The target is the ligand-binding protein SH3 from Enterobacteriaceae, possibly a single domain of it.

Target sequence: MKAVSYPLQTTVKVIRDYRSAYPDPLTIREGERAQISHCDLQWRGWIWVTLESGKAGWAPQQLFTPVSAHQGVCQQPYCAHELTVQTGEQLTVHQSLNGWYLAEKADGDLGWVPQEHVAPV

Starting minibinder sequence: QTELEREAEEALEQLLYYMQAFRNVVRSLRERGGEMSEFERRYQEELAAQYAALIAFYARLYALLLEEIAAQ

Here is the predicted structure of the unmutated complex.
């Protein structure tokens, strides 16, 4: 497993509730191949990927290297888990990708939250 | 226009979009970087790196699509 560098380390406050839509999030290993679709204009930078197992979900395009028109290889481990958060909650932000933060709740739950749902403290 | 050609046109459009987005962030850092907080400057630097990665993604995808079109 390759070490992950987190360029952001800051606290934000939830300004609007967000509920996770995915109880069984996609997990992708480094080097795993996936069928990829092209970008949804509403969620620029996110692609719909389908693994050989048939598991599918949204993933950041930056994590993939295309190997054909509709296939790519994931360049690092990725988990699509989303946080469920309530207004007033504080989160530690670790990374920003495509309008989402990878953030950590006080209890250690690590996952994605839309950037528009939080503000720097 | 074939499906591959449509896909290539879309990939090129995305490439150009992220090239402009990258240039905008770099310009902002150059012109306004001294006015930014440390967090904002690091965020903008990270954003520039991410746009560079998206440029690379679409440049590669576009090249692959052109190769497939040429092979038909």
């Amino acid at each position: 497993m390759k070490a992950v560098s987190y360029p952001l380390q800051t606290t934000v406050k939830v300004i609007r509730d967000y509920r996770s839509a995915y109880p069984d999030p996609l997990t992708i290993r480094e080097g795993e191949r996936a069928q990829i679709s092209h970008c949804d204009l509403q969620w620029r930078g996110w692609i719909w990927v389908t693994l050989e197992s048939g598991k599918a979900g949204w993933a950041p395009q930056q994590l993939f290297t295309p190997v054909s028109a509709h296939q790519g290889v994931c360049q690092q481990p990725y988990c699509a888990h989303e946080l469920t958060v309530q207004t007033g909650e504080q989160l530690t932000v670790h990374q920003s990708l495509n309008g989402w933060y990878l953030a950590e709740k006080a209890d250690g739950d690590l996952g994605w939250v839309p950037q528009e749902h939080v503000a720097p403290v | 226009q074939t499906e591959l050609e449509r896909e290539a046109e879309e990939a090129l459009e995305q490439l150009l979009y992220y090239m402009q987005a990258f240039r905008n962030v770099v310009r902002s850092l150059r012109e306004r970087g001294g006015e930014m907080s440390e967090f904002e400057r690091r965020y903008q630097e990270e954003l520039a790196a991410q746009y560079a990665a998206l440029i690379a993604f679409y440049a590669r995808l576009y090249a692959l699509l052109l190769e497939e079109i040429a092979a038909q």

All structures and outcomes here are computed predictions, and real binding may differ.

The first variant carries Y18F, in the binder's first helix, where Y18 hydrogen-bonds to the backbone of target G45. The variant is predicted to show poorer binding. No reliable bound arrangement emerges, so the new contacts are unknown. Phenylalanine lacks the tyrosine hydroxyl, and the starting design may need that bond to stay in place.

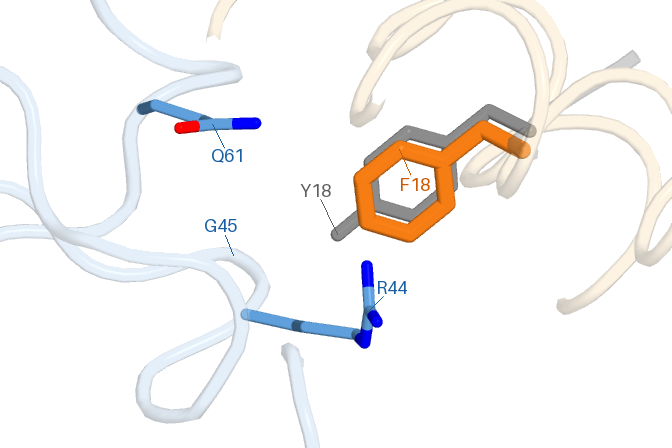
Y18F beside target R44, G45 and Q61, with the old side chain gray, the new one orange and target residues blue. Here and below, any dashes link polar atoms that lie close in one sampled model; the text goes by what most predictions agree on, which may be fewer bonds.

Q50L alters the second helix, where binder Q50 hydrogen-bonds to the backbone of target S96 and rests against L97. Swapping in leucine is expected to leave a far weaker binder. The model cannot place it confidently on the target, plausibly because a hydrocarbon side chain offers the target backbone no polar partner.

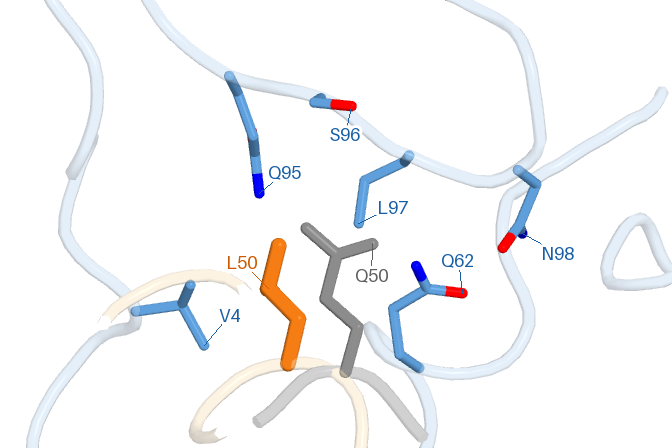
Q50L with target Q62, S96, L97 and N98.

Q14I replaces a first-helix glutamine that hydrogen-bonds to target R44. Against the starting design, still the best design so far, the variant is at a disadvantage in predicted binding. Its position on the target is uncertain, but isoleucine's inability to make that bond is a possible cause.

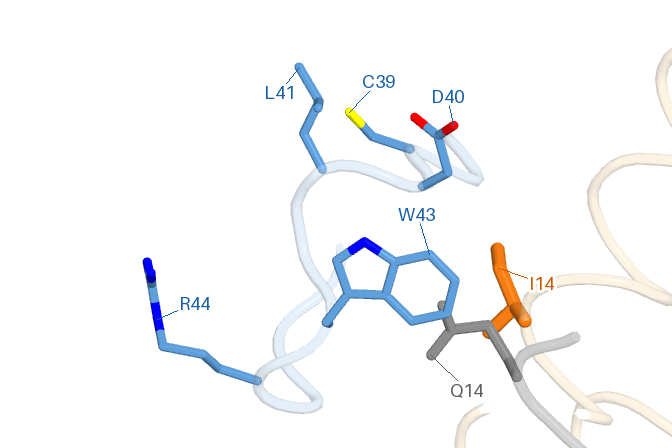
Q14I with target L41, W43 and R44.

E46L changes a second-helix glutamate lying against target P7. The E46L variant shows poorer computed binding. Without a trustworthy model of the complex, one can only infer that this site suits a polar side chain better than leucine.

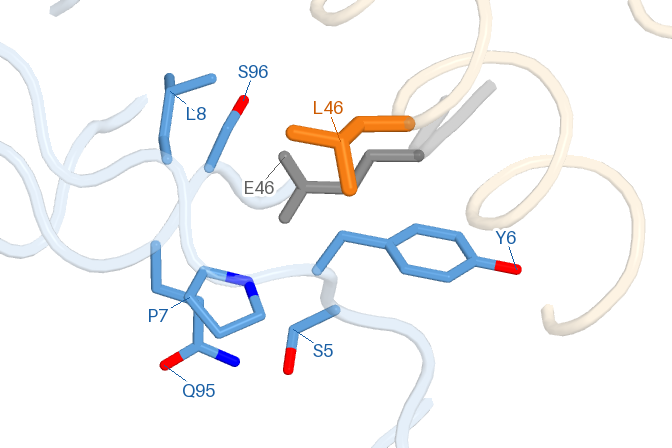
E46L with target Y6, P7, L8 and S96.

Y43Q removes a second-helix ring that contacts target S96 and Q115 and hydrogen-bonds to the latter. The substitution is predicted to leave an about equally good binder. Binder Q43 bonds to target Y101 instead, which may offset the loss. The starting design is retained.

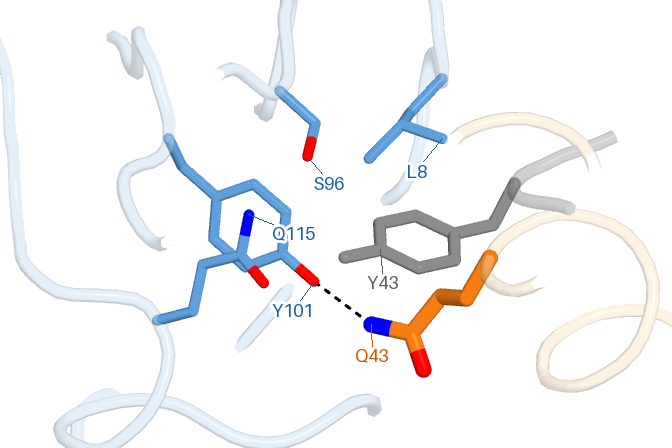
Y43Q with target L8, S96, Y101 and Q115.

R42A trims the neighboring binder residue, which hydrogen-bonds to the backbone of target P7. In predicted binding, the variant roughly ties with the best design so far, and it is set aside. Alanine only grazes target P7, while binder L54 and E68 lose contacts with target Q61 and A69, respectively. The contacts do not explain why this costs so little.

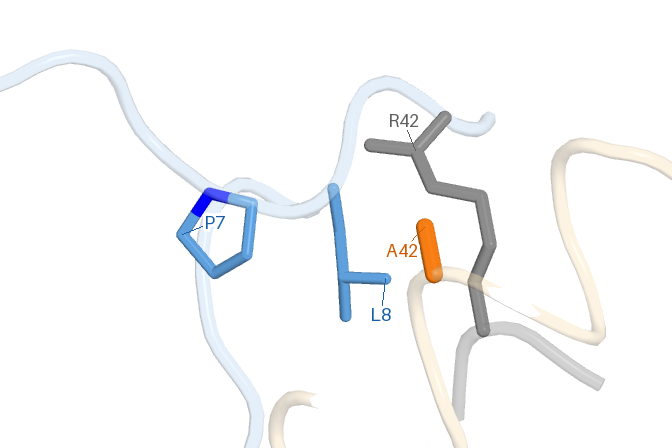
R42A with target P7 and L8.

L54N lies midway along the second helix, where leucine sits against target Q61 and Q62. The variant shows better predicted binding and becomes the best design so far. Binder N54 keeps both contacts and adds a hydrogen bond to target Q61, and binder F57 now reaches target I47. An amide probably suits these glutamines because it can bond with groups that leucine merely covers.

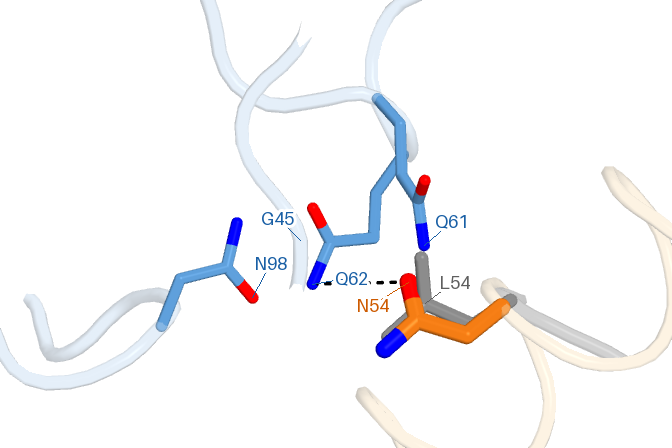
L54N with target G45, Q61, Q62 and N98.

With L54N in place, E46N replaces a glutamate that now touches target P7 and S96 and bonds to the S96 backbone. Swapping in asparagine is expected to give a far stronger binder, and the substitution is carried forward. Binder N46 lies against target Y6 and hydrogen-bonds to its backbone. Binder A49 also meets Y6, and binder R42 bonds to the backbone of target Q9. A short, neutral amide can both donate and accept hydrogen bonds, so it likely fits this target loop better than glutamate or leucine.

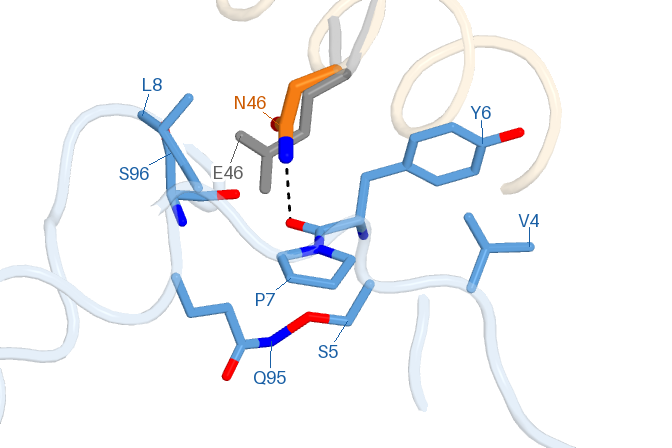
E46N with target Y6, P7, L8 and S96.

Y18F is now made in the design carrying L54N and E46N, where the tyrosine still bonds to the backbone of target G45. Neither the variant nor the best design so far has a clear predicted advantage, so tyrosine stays. Binder F18 leans on target R44, and binder E68 loses its bond to the backbone of target A69. The hydroxyl may matter less than before because the second helix is better anchored.

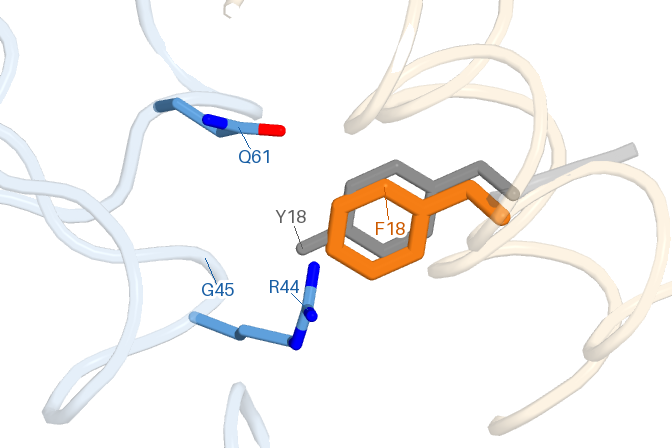
Y18F with target R44, G45 and Q61.

Q50D changes a binder glutamine that now bonds to the backbone at target S96 and N98 while touching L97. The variant shows poorer modelled binding. Binder D50 still touches L97 but bonds to target Q62 instead. Binder N46 trades its bond to target Y6 for one to S96, binder R42 loses its bond to target Q9, and binder E7 leaves target H38. New contacts from binder Y18 to target R44 and Q61 apparently do not compensate. Together with Q50L, this suggests that the site needs both glutamine's reach and its amide.

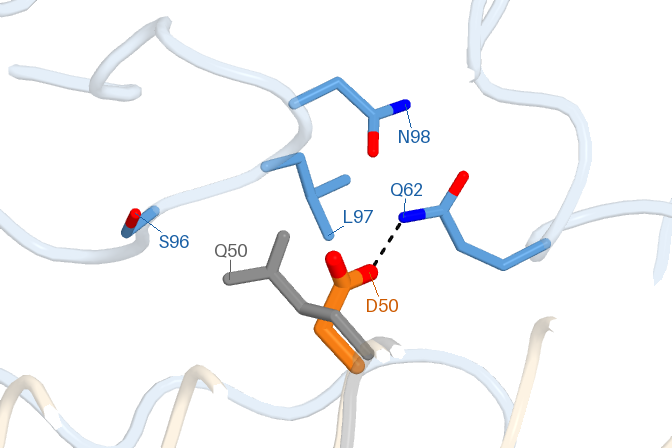
Q50D with target Q62, S96, L97 and N98.

R60Q sits farther along the second helix, where arginine lies against target T65 and P66. Glutamine is expected to leave binding about as strong, and it is not adopted. Binder Q60 keeps the P66 contact, and binder A53 gains one with target Y6. The positive charge seems dispensable.

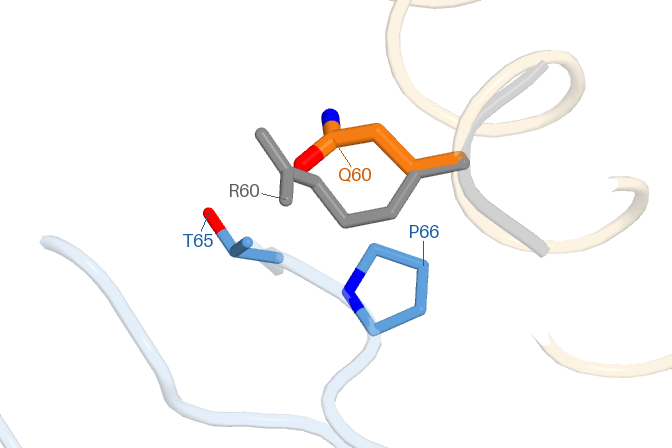
R60Q with target T65 and P66.

A56R enlarges a second-helix residue that has no consistent target contact. The computed comparison with the best design so far is about even, and alanine remains. Arginine finds no lasting partner either, which probably accounts for the result.

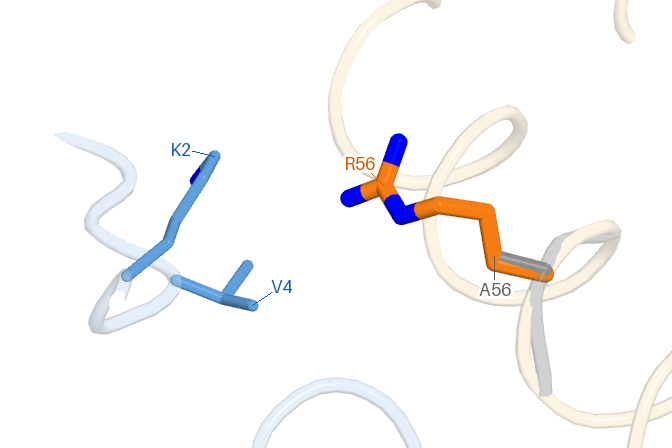
A56R with target K2 and V4.

Y43Q returns in a design where the binder tyrosine contacts target L8, Y101 and Q115 and hydrogen-bonds to Q115. This time the variant is predicted to bind more poorly. Binder Q43 touches L8 and bonds to Y101 but loses Q115, and binder E7 parts from target H38. The ring appears better seated than in the starting design, which would make a once neutral substitution costly.

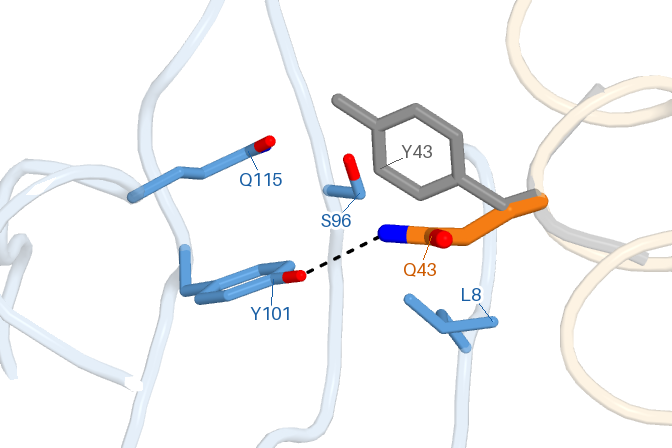
Y43Q with target L8, S96, Y101 and Q115.

L65S, near the end of the second helix, replaces a leucine resting on target A69. Swapping in serine is predicted to leave a comparable binder, and leucine is kept. Serine makes only marginal contact with A69, suggesting that this packing contributes little.

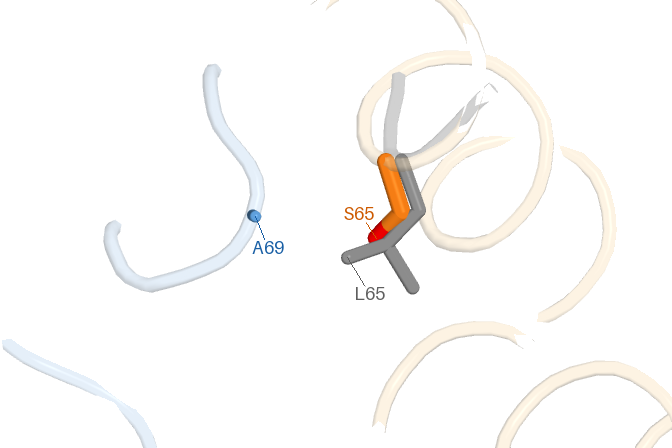
L65S with target A69.

A49E introduces a charge where a second-helix alanine touches target Y6. Predicted binding is roughly level with the best design so far, which stays unchanged. Binder E49 also lies against Y6, so the longer side chain seems to fit without its charge adding anything.

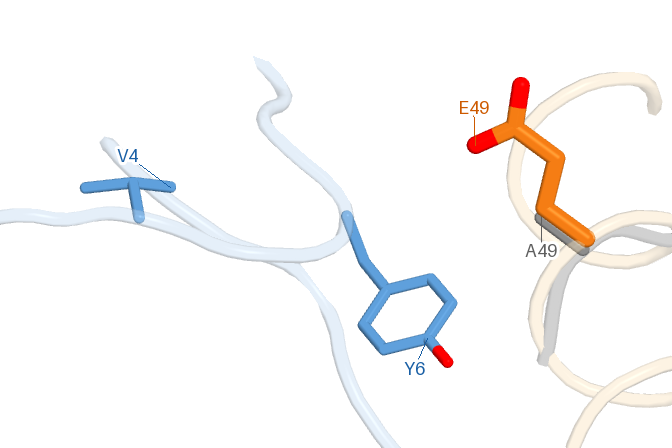
A49E with target V4 and Y6.

Y58N replaces a second-helix tyrosine that both presses against target Q61 and hydrogen-bonds to it. The Y58N variant shows better predicted binding and is kept. Binder N58 retains the bond without the packing. Elsewhere, binder E13 gains a salt bridge with target R44, while binder E68 loses its bond to the backbone of target A69. The smaller residue may let the first helix settle more favorably beside target R44.

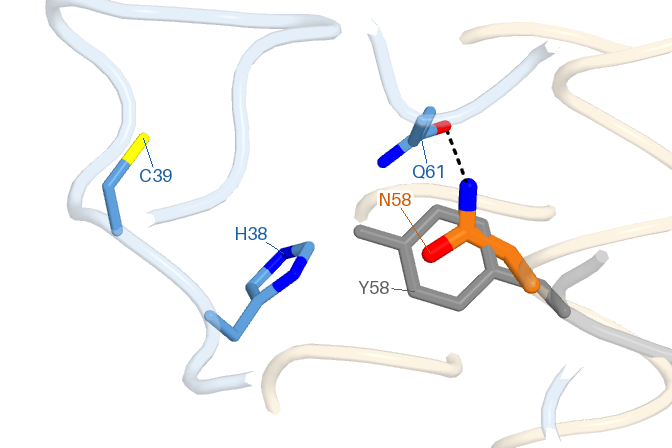
Y58N with target H38, C39 and Q61.

The best design overall combines E46N, L54N and Y58N and is predicted to bind far better than the start, with a confidently modelled interface.

Final sequence: QTELEREAEEALEQLLYYMQAFRNVVRSLRERGGEMSEFERRYQENLAAQYAANIAFNARLYALLLEEIAAQ

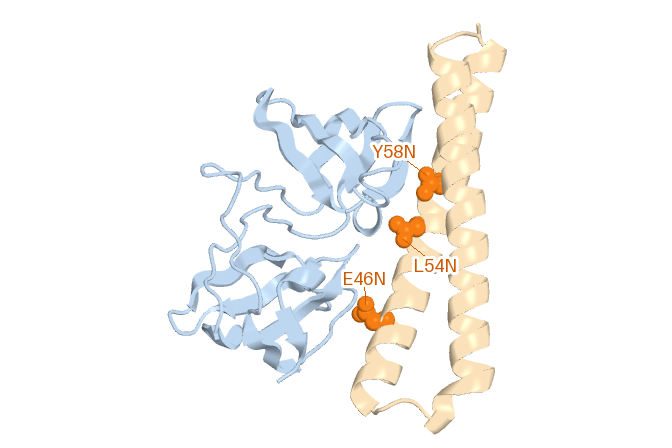
The final complex, with the target pale blue, the binder pale orange and the side chains changed by E46N, L54N and Y58N as orange spheres.

For this target, the predictions favor a row of neutral amides along the binder's second helix. Binder N46 bonds to the backbone of target Y6 and P7, and the longer Q50 reaches that of target S96 and N98. Binder N54 and N58 engage target Q61, with N54 also bonding to target Q62.

Larger, hydrophobic side chains flank this row. The predictions favor tyrosine at binder position 43, against target L8, Y101 and Q115. On the other side, binder F57 covers target I36, I47, F64 and P66, with binder L61 and L64 alongside, although no variant tests these three. The first helix offers polar partners to target R44 and G45 through E13, Q14 and Y18.

Binder positions 42, 49, 56, 60 and 65 tolerate the substitutions tried. The predictions disfavor aliphatic replacements at 14, 46 and 50, aspartate at 50, and glutamine at 43 once N46 and N54 are present.